Q: The target is the circadian clock protein KaiB, from Alphaproteobacteria, and the binder is a 78-residue minibinder.

Target sequence: MHPVDPPPDGIDASGEGAGEEPAVYLRLYVARSTPNSVRAERNLTTVLASLKHERVLRFLEVIDVFLQPRRAVTEGVIVTPTLIGLCGDKRIVLMGDLADRSQLEGVLAGLSKD

Starting binder: SISKEELKEIEKILKIMAKHVKGNPDQEEAIRLGMKLVKGKISKRELERLKRLLEKLKKQNGHESIVVFILERVIKNQ

In silico complex, binder last:
């Protein structure tokens, strides 16, 4: 049994910001319809669905680099697919089709930890 | 076909990419040759080198280089 209870309430308002956890923002840069990008989107949404009962708000945006190439390059994306994750001051970058589920889960878990 | 406005946008994108690909020789060279292509100043020999370089970049496992998508479109529509 993995941890059944989140920490019981170690957040007794001593944290600033009032929200219990900052939201996780995910941007997946893709080349629409390419096999690697199709797999990345599927792999990511599968993992996110498995995490829905956690108390973490996650927002996903999928950006087609053919439609918005300047947006991608301004964020430093040079290959597709590339996942950028942001939570508070934390930033992660994963490149490729996200097929290693354990890696993806670990990266997302690390992003949402305090 | 690619308009003058689109070529100017592509030039701006390549300039931004140049800052992010330092340390990646194939990507750096593709951008350098791509700037010549967009400005209409690429020689025949340089164009062939660019085409070979883009094919090399396409073969990378697990992801595709954005410079390939951009420059193949320019080549196809010139």
């Amino acid at each position: 049994m993995h941890p059944v209870d989140p920490p019981p309430d170690g957040i007794d308002a001593s944290g600033e910001g009032a929200g219990e956890e900052p939201a996780v923002y995910l941007r997946l840069y893709v080349a629409r319809s390419t096999p690697n990008s199709v797999r990345a989107e599927r792999n990511l949404t599968t993992v996110l669905a498995s995490l829905k009962h956690e108390r973490v708000l996650r927002f996903l945006e999928v950006i087609d680099v053919f439609l918005q190439p300047r947006r991608a390059v301004t964020e430093g994306v040079i290959v597709t697919p590339t996942l950028i994750g942001l939570c508070g001051d934390k930033r992660i970058v994963l490149m490729g089709d996200l097929a290693d589920r354990s890696q993806l889960e670990g990266v997302l878990a690390g992003l949402s930890k305090d | 076909s690619i308009s003058k406005e689109e070529l100017k946008e592509i030039e701006k994108i390549l300039k931004i990419m140049a800052k992010h690909v330092k340390g990646n020789p194939d990507q750096e060279e593709a951008i350098r040759l791509g700037m010549k292509l967009v400005k209409g100043k690429i020689s025949k020999r340089e164009l062939e080198r660019l085409k070979r370089l883009l094919e090399k970049l396409k073969k990378q496992n697990g992801h595709e280089s954005i410079v390939v998508f951009i420059l193949e479109r320019v080549i196809k529509n010139q």

How does the starting design sit?

A: All structures and binding outcomes here are computed predictions, not measurements. The binder's first helix lies along the target's Pro69, Arg70 and Val73 and reaches the loop carrying Gly76 and Ile78. A binder loop and the fourth helix follow the target's Val77 to Thr80, with backbone hydrogen bonds from binder Glu64 to Thr80 and from binder Ile66 to Ile78. This design is the first parent, and any mutant predicted to improve on the parent replaces it.

Q: Binder Glu64, in that loop, also rests against the target's Asn36 and hydrogen bonds to it. Does Glu64 to Tyr help, hurt or make no difference?

A: It is predicted to hurt. Tyrosine keeps the backbone pairing with Thr80 and leans on the target's Thr34, but gives up Asn36. Binder Gly62 picks up a backbone hydrogen bond to Asn36, which apparently does not make up for replacing the glutamate.

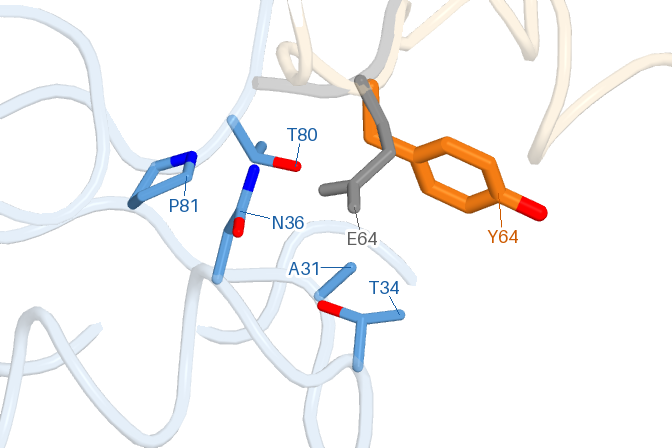
Glu64 to Tyr near target Thr34, Asn36 and Thr80, with the old side chain gray, the new one orange and target residues blue. Each close-up shows one of several predicted models, with close polar atoms joined by dashes; only those that persist from model to model count as bonds in the text.

Q: Binder Glu9, on the first helix, forms a salt bridge with the target's Arg70. Does Glu9 to Asn bind more tightly or more loosely than the parent?

A: Far more loosely, by prediction, and the binder has no reliable placement. Asparagine is shorter and uncharged, so it cannot form the salt bridge, which may be what anchors this end of the helix.

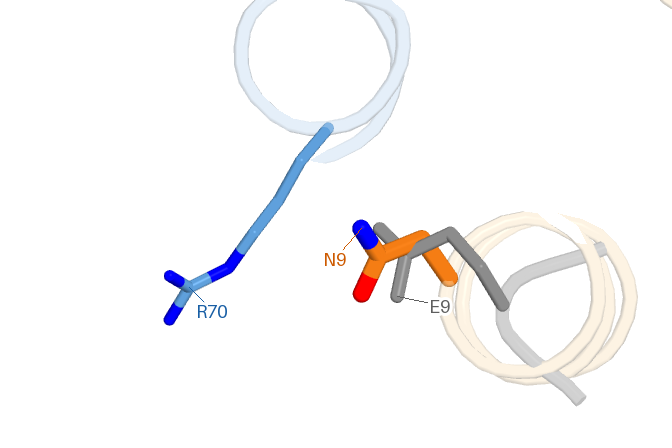
Glu9 to Asn, with target Arg70.

Q: Does Glu64 to Arg, replacing the side chain that meets the target's Asn36, disrupt association?

A: Yes, severely in the prediction. The complex is too uncertain to read contacts from. A longer side chain of opposite charge may fit poorly beside the backbone pairing with Thr80.

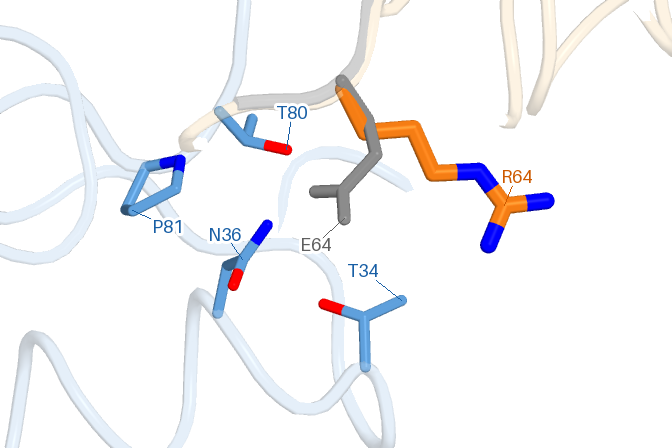
Glu64 to Arg near target Thr34, Asn36 and Thr80.

Q: How does Glu9 to Leu rate, at the salt bridge with the target's Arg70?

A: It is expected to hurt badly, and no dependable binding arrangement emerges. Leucine suits a helix, but offers nothing to arginine's positive charge.

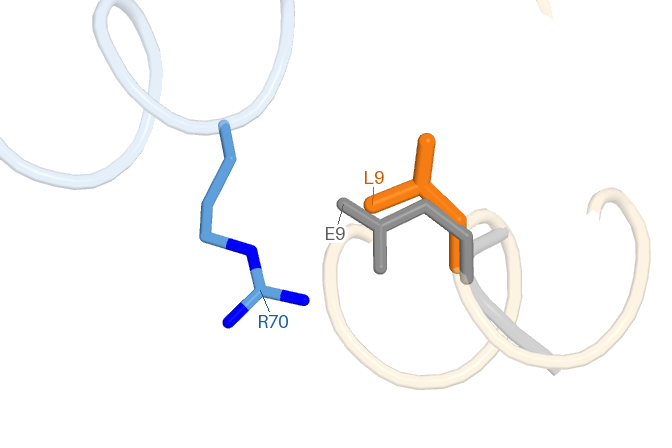
Glu9 to Leu, laid onto the earlier design's pose, with target Arg70.

Q: Binder Met17, on the first helix, presses against the target's Val73 and Ile78. Is Met17 to Ala tighter or looser?

A: Much tighter in the prediction, and this mutant becomes the parent. Alanine only grazes those residues, but binder His20 now reaches Ile78 and binder Ile66 reaches Val73. Some contacts go, including Ile66's with the target's Val79 and Thr80. Methionine probably takes up room that the neighbors need to settle around this hydrophobic patch.

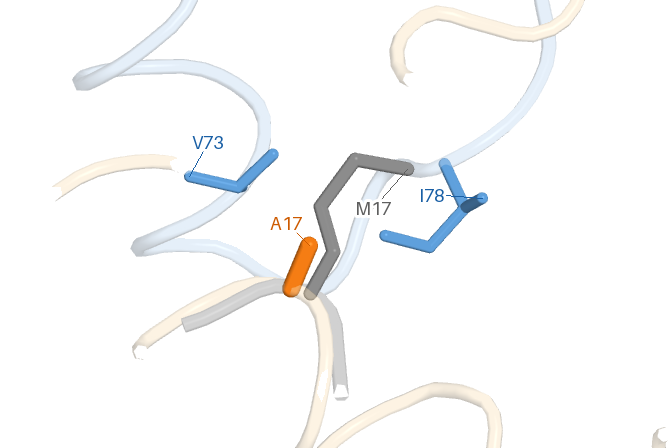
Met17 to Ala, with target Val73 and Ile78.

Q: One helical turn along, binder His20 hydrogen bonds to the backbone of the target's Val73 and lies against Gly76 and Ile78. Does His20 to Gln disrupt association?

A: Yes, predicted association is much weaker. Glutamine keeps the hydrogen bond and the same neighbors, while binder Ile66 shifts from the target's Val73 to Thr80. These contacts do not explain so large a loss, though a flat, rigid ring may fit here better than a flexible amide.

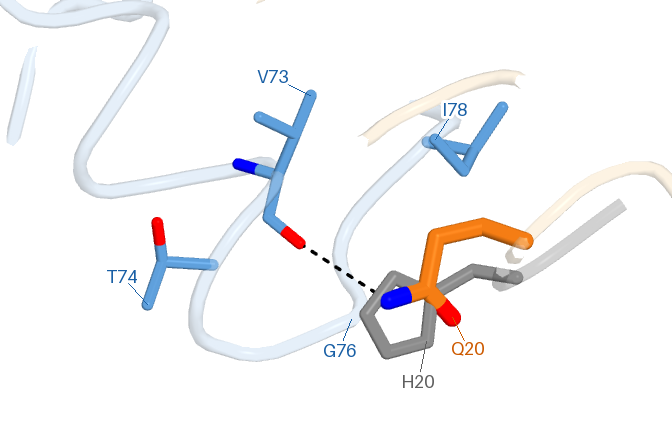
His20 to Gln near target Val73, Gly76 and Ile78.

Q: Binder Asn24 sits in a loop with no lasting contact to the target. What is the verdict on Asn24 to Leu?

A: Neutral, as predicted binding hardly changes, so Asn24 stays. Leucine finds no partner either, and a hydrophobic side chain has little to offer where it has nothing to cover.

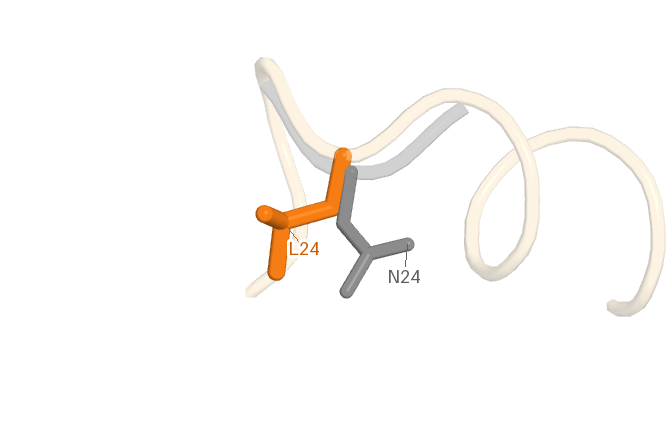
Asn24 to Leu, with no target residue close enough to draw.

Q: Binder Ile13, on the first helix, nestles against the target's Pro69, Arg70 and Val73. Does Ile13 to Met tighten or loosen binding?

A: It loosens modelled binding greatly. Methionine keeps Pro69 and Arg70 but misses Val73, which also loses its hydrogen bond from binder His20 and its contact with binder Ile66. Isoleucine's compact, branched shape seems to seat the helix in a way that supports those neighbors.

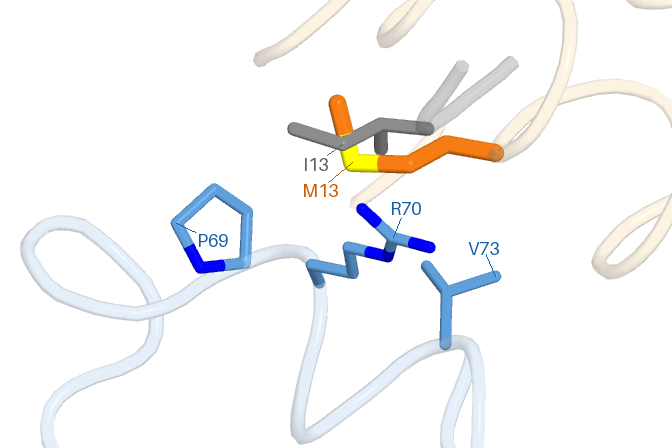
Ile13 to Met, with target Pro69, Arg70 and Val73.

Q: Is association disrupted by Glu9 to Gln, again opposite the target's Arg70?

A: Yes, heavily, and the prediction cannot place the binder with any certainty. Glutamine has nearly the size and shape of glutamate, which points to the negative charge as the missing ingredient.

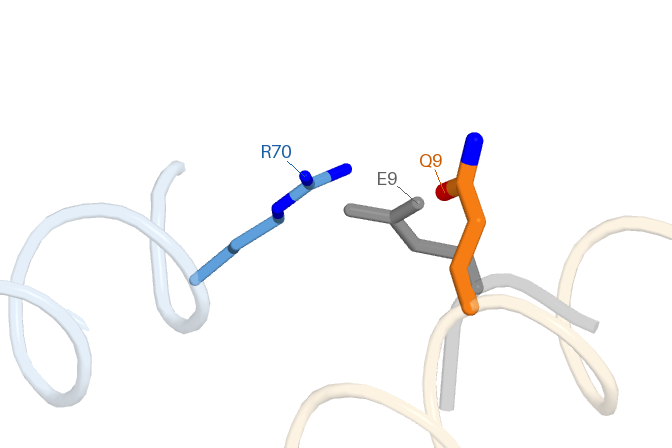
Glu9 to Gln, with target Arg70.

Q: Binder Phe69, on the fourth helix, rests on the target's Phe66. Is Phe69 to Ile helpful, harmful or neutral?

A: Helpful, by prediction, and it joins Ala17 in the parent. Isoleucine still touches Phe66, while binder Ile66 trades the target's Val73 for Thr80. An aromatic pair is apparently unnecessary. The smaller side chain may let the helix sit more comfortably, though the contacts give no clear reason.

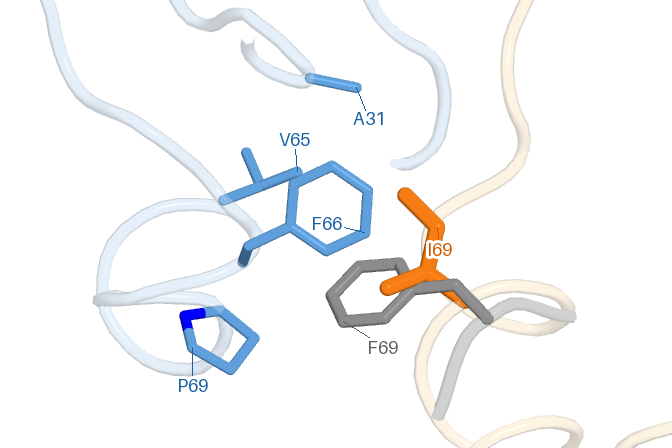
Phe69 to Ile near target Ala31, Val65 and Phe66.

Q: In this parent, binder Glu64 lies against the target's Ala31 and Thr34 and keeps its backbone pairing with Thr80. Does Glu64 to Asp bind more tightly or more loosely?

A: Far more loosely, according to the model. Aspartate retains the Thr80 pairing and hydrogen bonds to Thr34, but no longer lies against Ala31. Binder Arg73 also gains a hydrogen bond to the backbone of the target's Phe66. Since the charge is unchanged, glutamate's length probably matters, and new hydrogen bonds do not guarantee a gain.

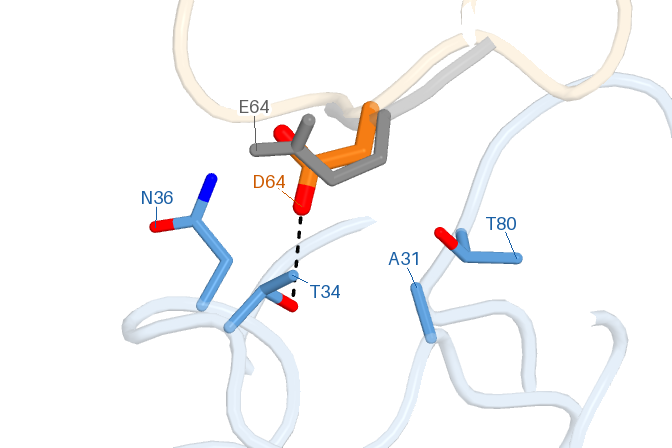
Glu64 to Asp near target Ala31, Thr34 and Thr80.

Q: Does Glu9 to Asp, shortening the partner of the target's Arg70, disrupt association?

A: Yes, predicted association suffers greatly, even though the salt bridge survives. Charge alone seems insufficient. The shorter side chain may make the bridge in a strained geometry, and aspartate is also less suited to a helix.

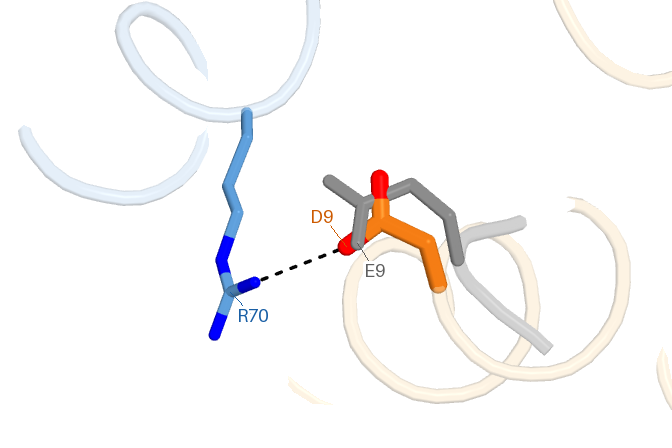
Glu9 to Asp, with target Arg70.

Q: Binder Ala17 just brushes the target's Val73 and Ile78. How does Ala17 to Leu rate?

A: It is predicted to hurt considerably. Leucine makes fuller contact with Val73, and binder Ile66 and Ile69 pick up the target's Val79 and Val65, respectively. Despite these additions, bulk here probably keeps the helix from its best seat, as with methionine.

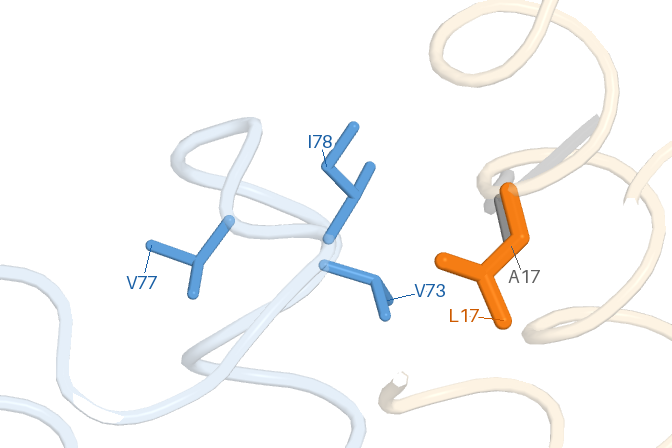
Ala17 to Leu, with target Val73, Val77 and Ile78.

Q: At the same spot beside the target's Val73 and Ile78, is Ala17 to Pro tighter or looser?

A: Much looser in the prediction, with no trustworthy model of the complex. Proline is fairly small, but it lacks the backbone hydrogen a helix needs and probably distorts the stretch between binder Ile13 and His20.

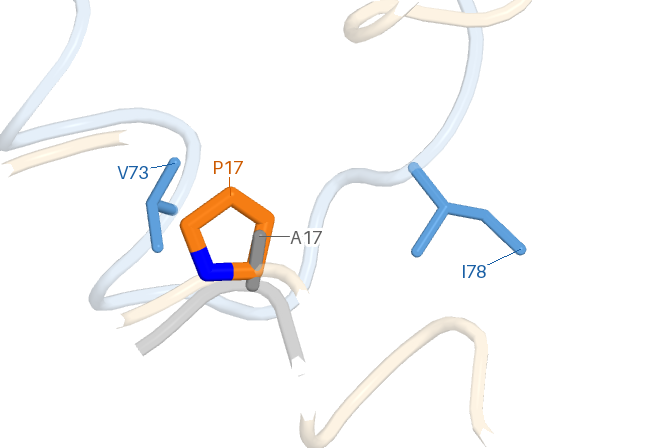
Ala17 to Pro, with target Val73 and Ile78.

Q: Binder His63, in the loop before the fourth helix, touches the target's Val79. Does His63 to Tyr disrupt association?

A: No, predicted association is about the same, and His63 stays. Tyrosine keeps Val79 and extends to the target's Met95 and Gly96. There seems to be room for a larger ring, but little reward for reaching that surface.

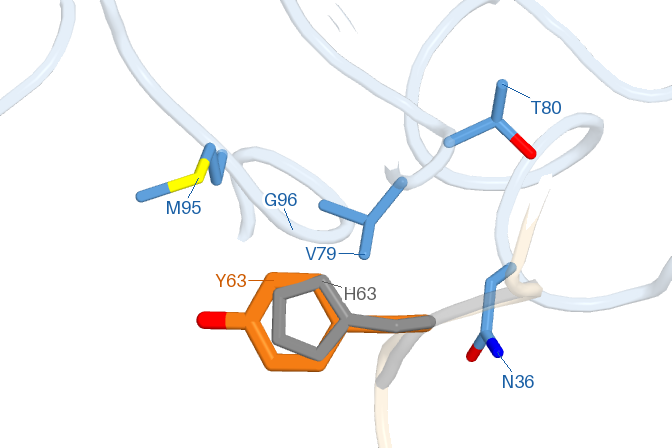
His63 to Tyr near target Val79, Met95 and Gly96.

Q: Binder Arg73, on the fourth helix, only skims the target's Phe66. Does Arg73 to Ile help or hurt, or is it neutral?

A: It hurts markedly in the prediction. Isoleucine makes no steady contact with the target. Losing so light a touch hardly explains the result, though arginine's reach or charge may support the arrangement indirectly.

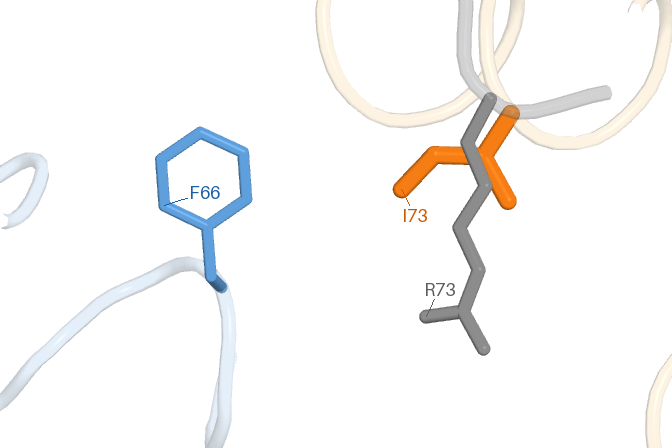
Arg73 to Ile, with target Phe66.

Q: Back at the contact with the target's Val79, does His63 to Val bind more tightly or more loosely?

A: More tightly, by prediction, so Val63 is carried forward. Valine lies against both Val79 and Thr80. Binder Gly62 gains a backbone hydrogen bond to the target's Asn36, while binder Glu64 gives up Thr34 and some of its hydrogen bonding to Thr80 but stays paired with that backbone. A compact, branched hydrophobic side chain plausibly suits this extended stretch of chain.

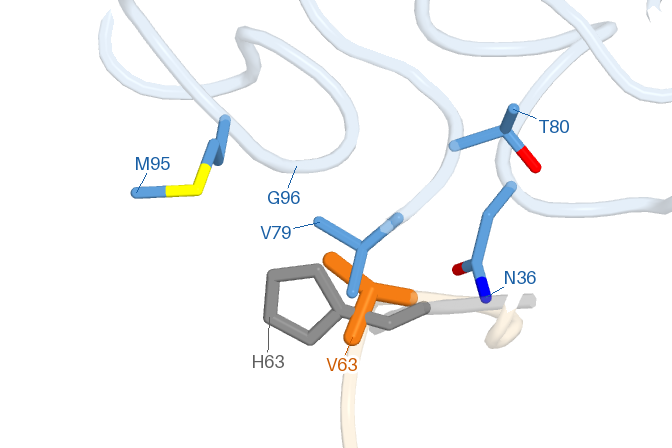
His63 to Val near target Asn36, Val79 and Thr80.

Q: Binder Ala17 now rests against the target's Val73. Does Ala17 to Ile disrupt association?

A: Yes, the predicted loss is large. Isoleucine also touches Val73, and binder Ile66 gains the target's Val79. Like methionine and leucine, it probably puts too much bulk between the helix and the target.

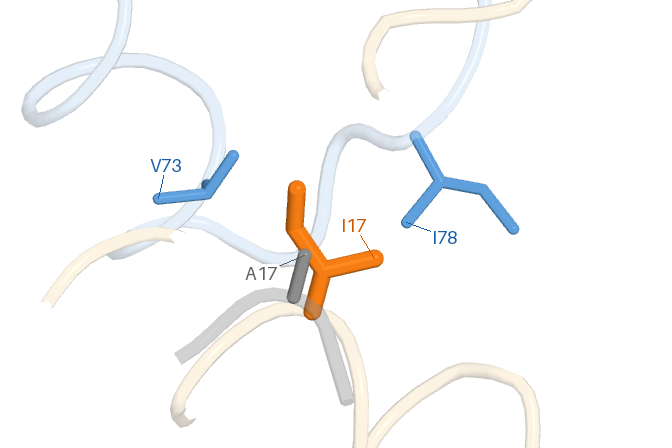
Ala17 to Ile, with target Val73 and Ile78.

Q: Binder Val63 covers the target's Val79 and Thr80. What is the verdict on Val63 to Ser?

A: It is expected to hurt a great deal. Serine only brushes Asn36, Val79 and Thr80, and binder Glu64 loses the hydrogen bond it makes to Asn36 in this parent, touching Ala31 instead. A small polar side chain likely offers too little surface to hold the loop against Val79.

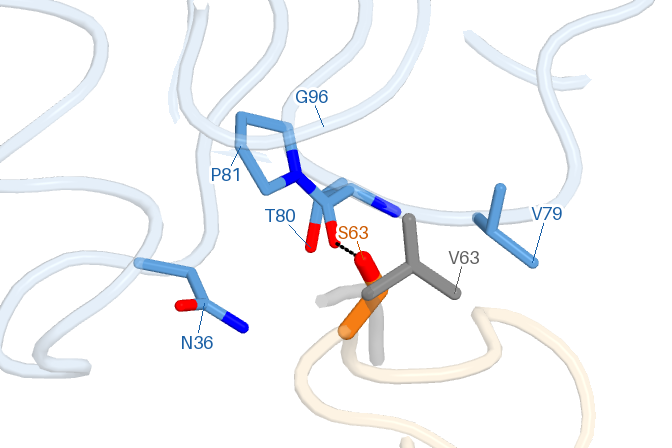
Val63 to Ser near target Asn36, Val79 and Thr80.

Q: Which design is best overall?

A: The one combining Met17 to Ala, Phe69 to Ile and His63 to Val. It is predicted to bind far better than the starting design, with a confidently modelled interface.

Final binder: SISKEELKEIEKILKIAAKHVKGNPDQEEAIRLGMKLVKGKISKRELERLKRLLEKLKKQNGVESIVVIILERVIKNQ

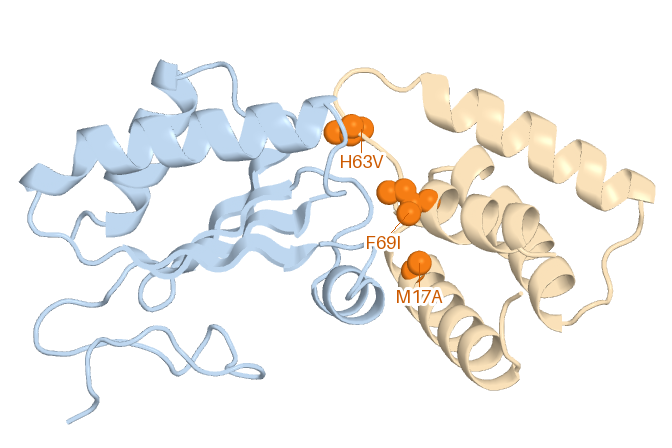
The whole final complex, with the target pale blue, the binder pale orange and side chains that differ from the start as orange spheres.

Q: What does this target want from a binder?

A: On the binder's first helix, the predictions favor glutamate at position 9, with both the charge and the length to meet the target's Arg70. Around the target's Val73 and Ile78, they favor branched Ile13, small Ala17 and the ring of His20.

Along the target's Ile78 to Thr80, the favored design keeps the backbone hydrogen bonds from binder Glu64 and Ile66, with glutamate preferred at 64 and compact, hydrophobic valine at 63. Beside the target's Phe66, the predictions prefer isoleucine to phenylalanine at binder position 69, and arginine to isoleucine at 73.

They argue against neutralizing or shortening Glu9, putting bulk or proline at 17, placing serine at 63, and assuming that similar side chains are interchangeable. Close fit seems to count for more here than added contacts.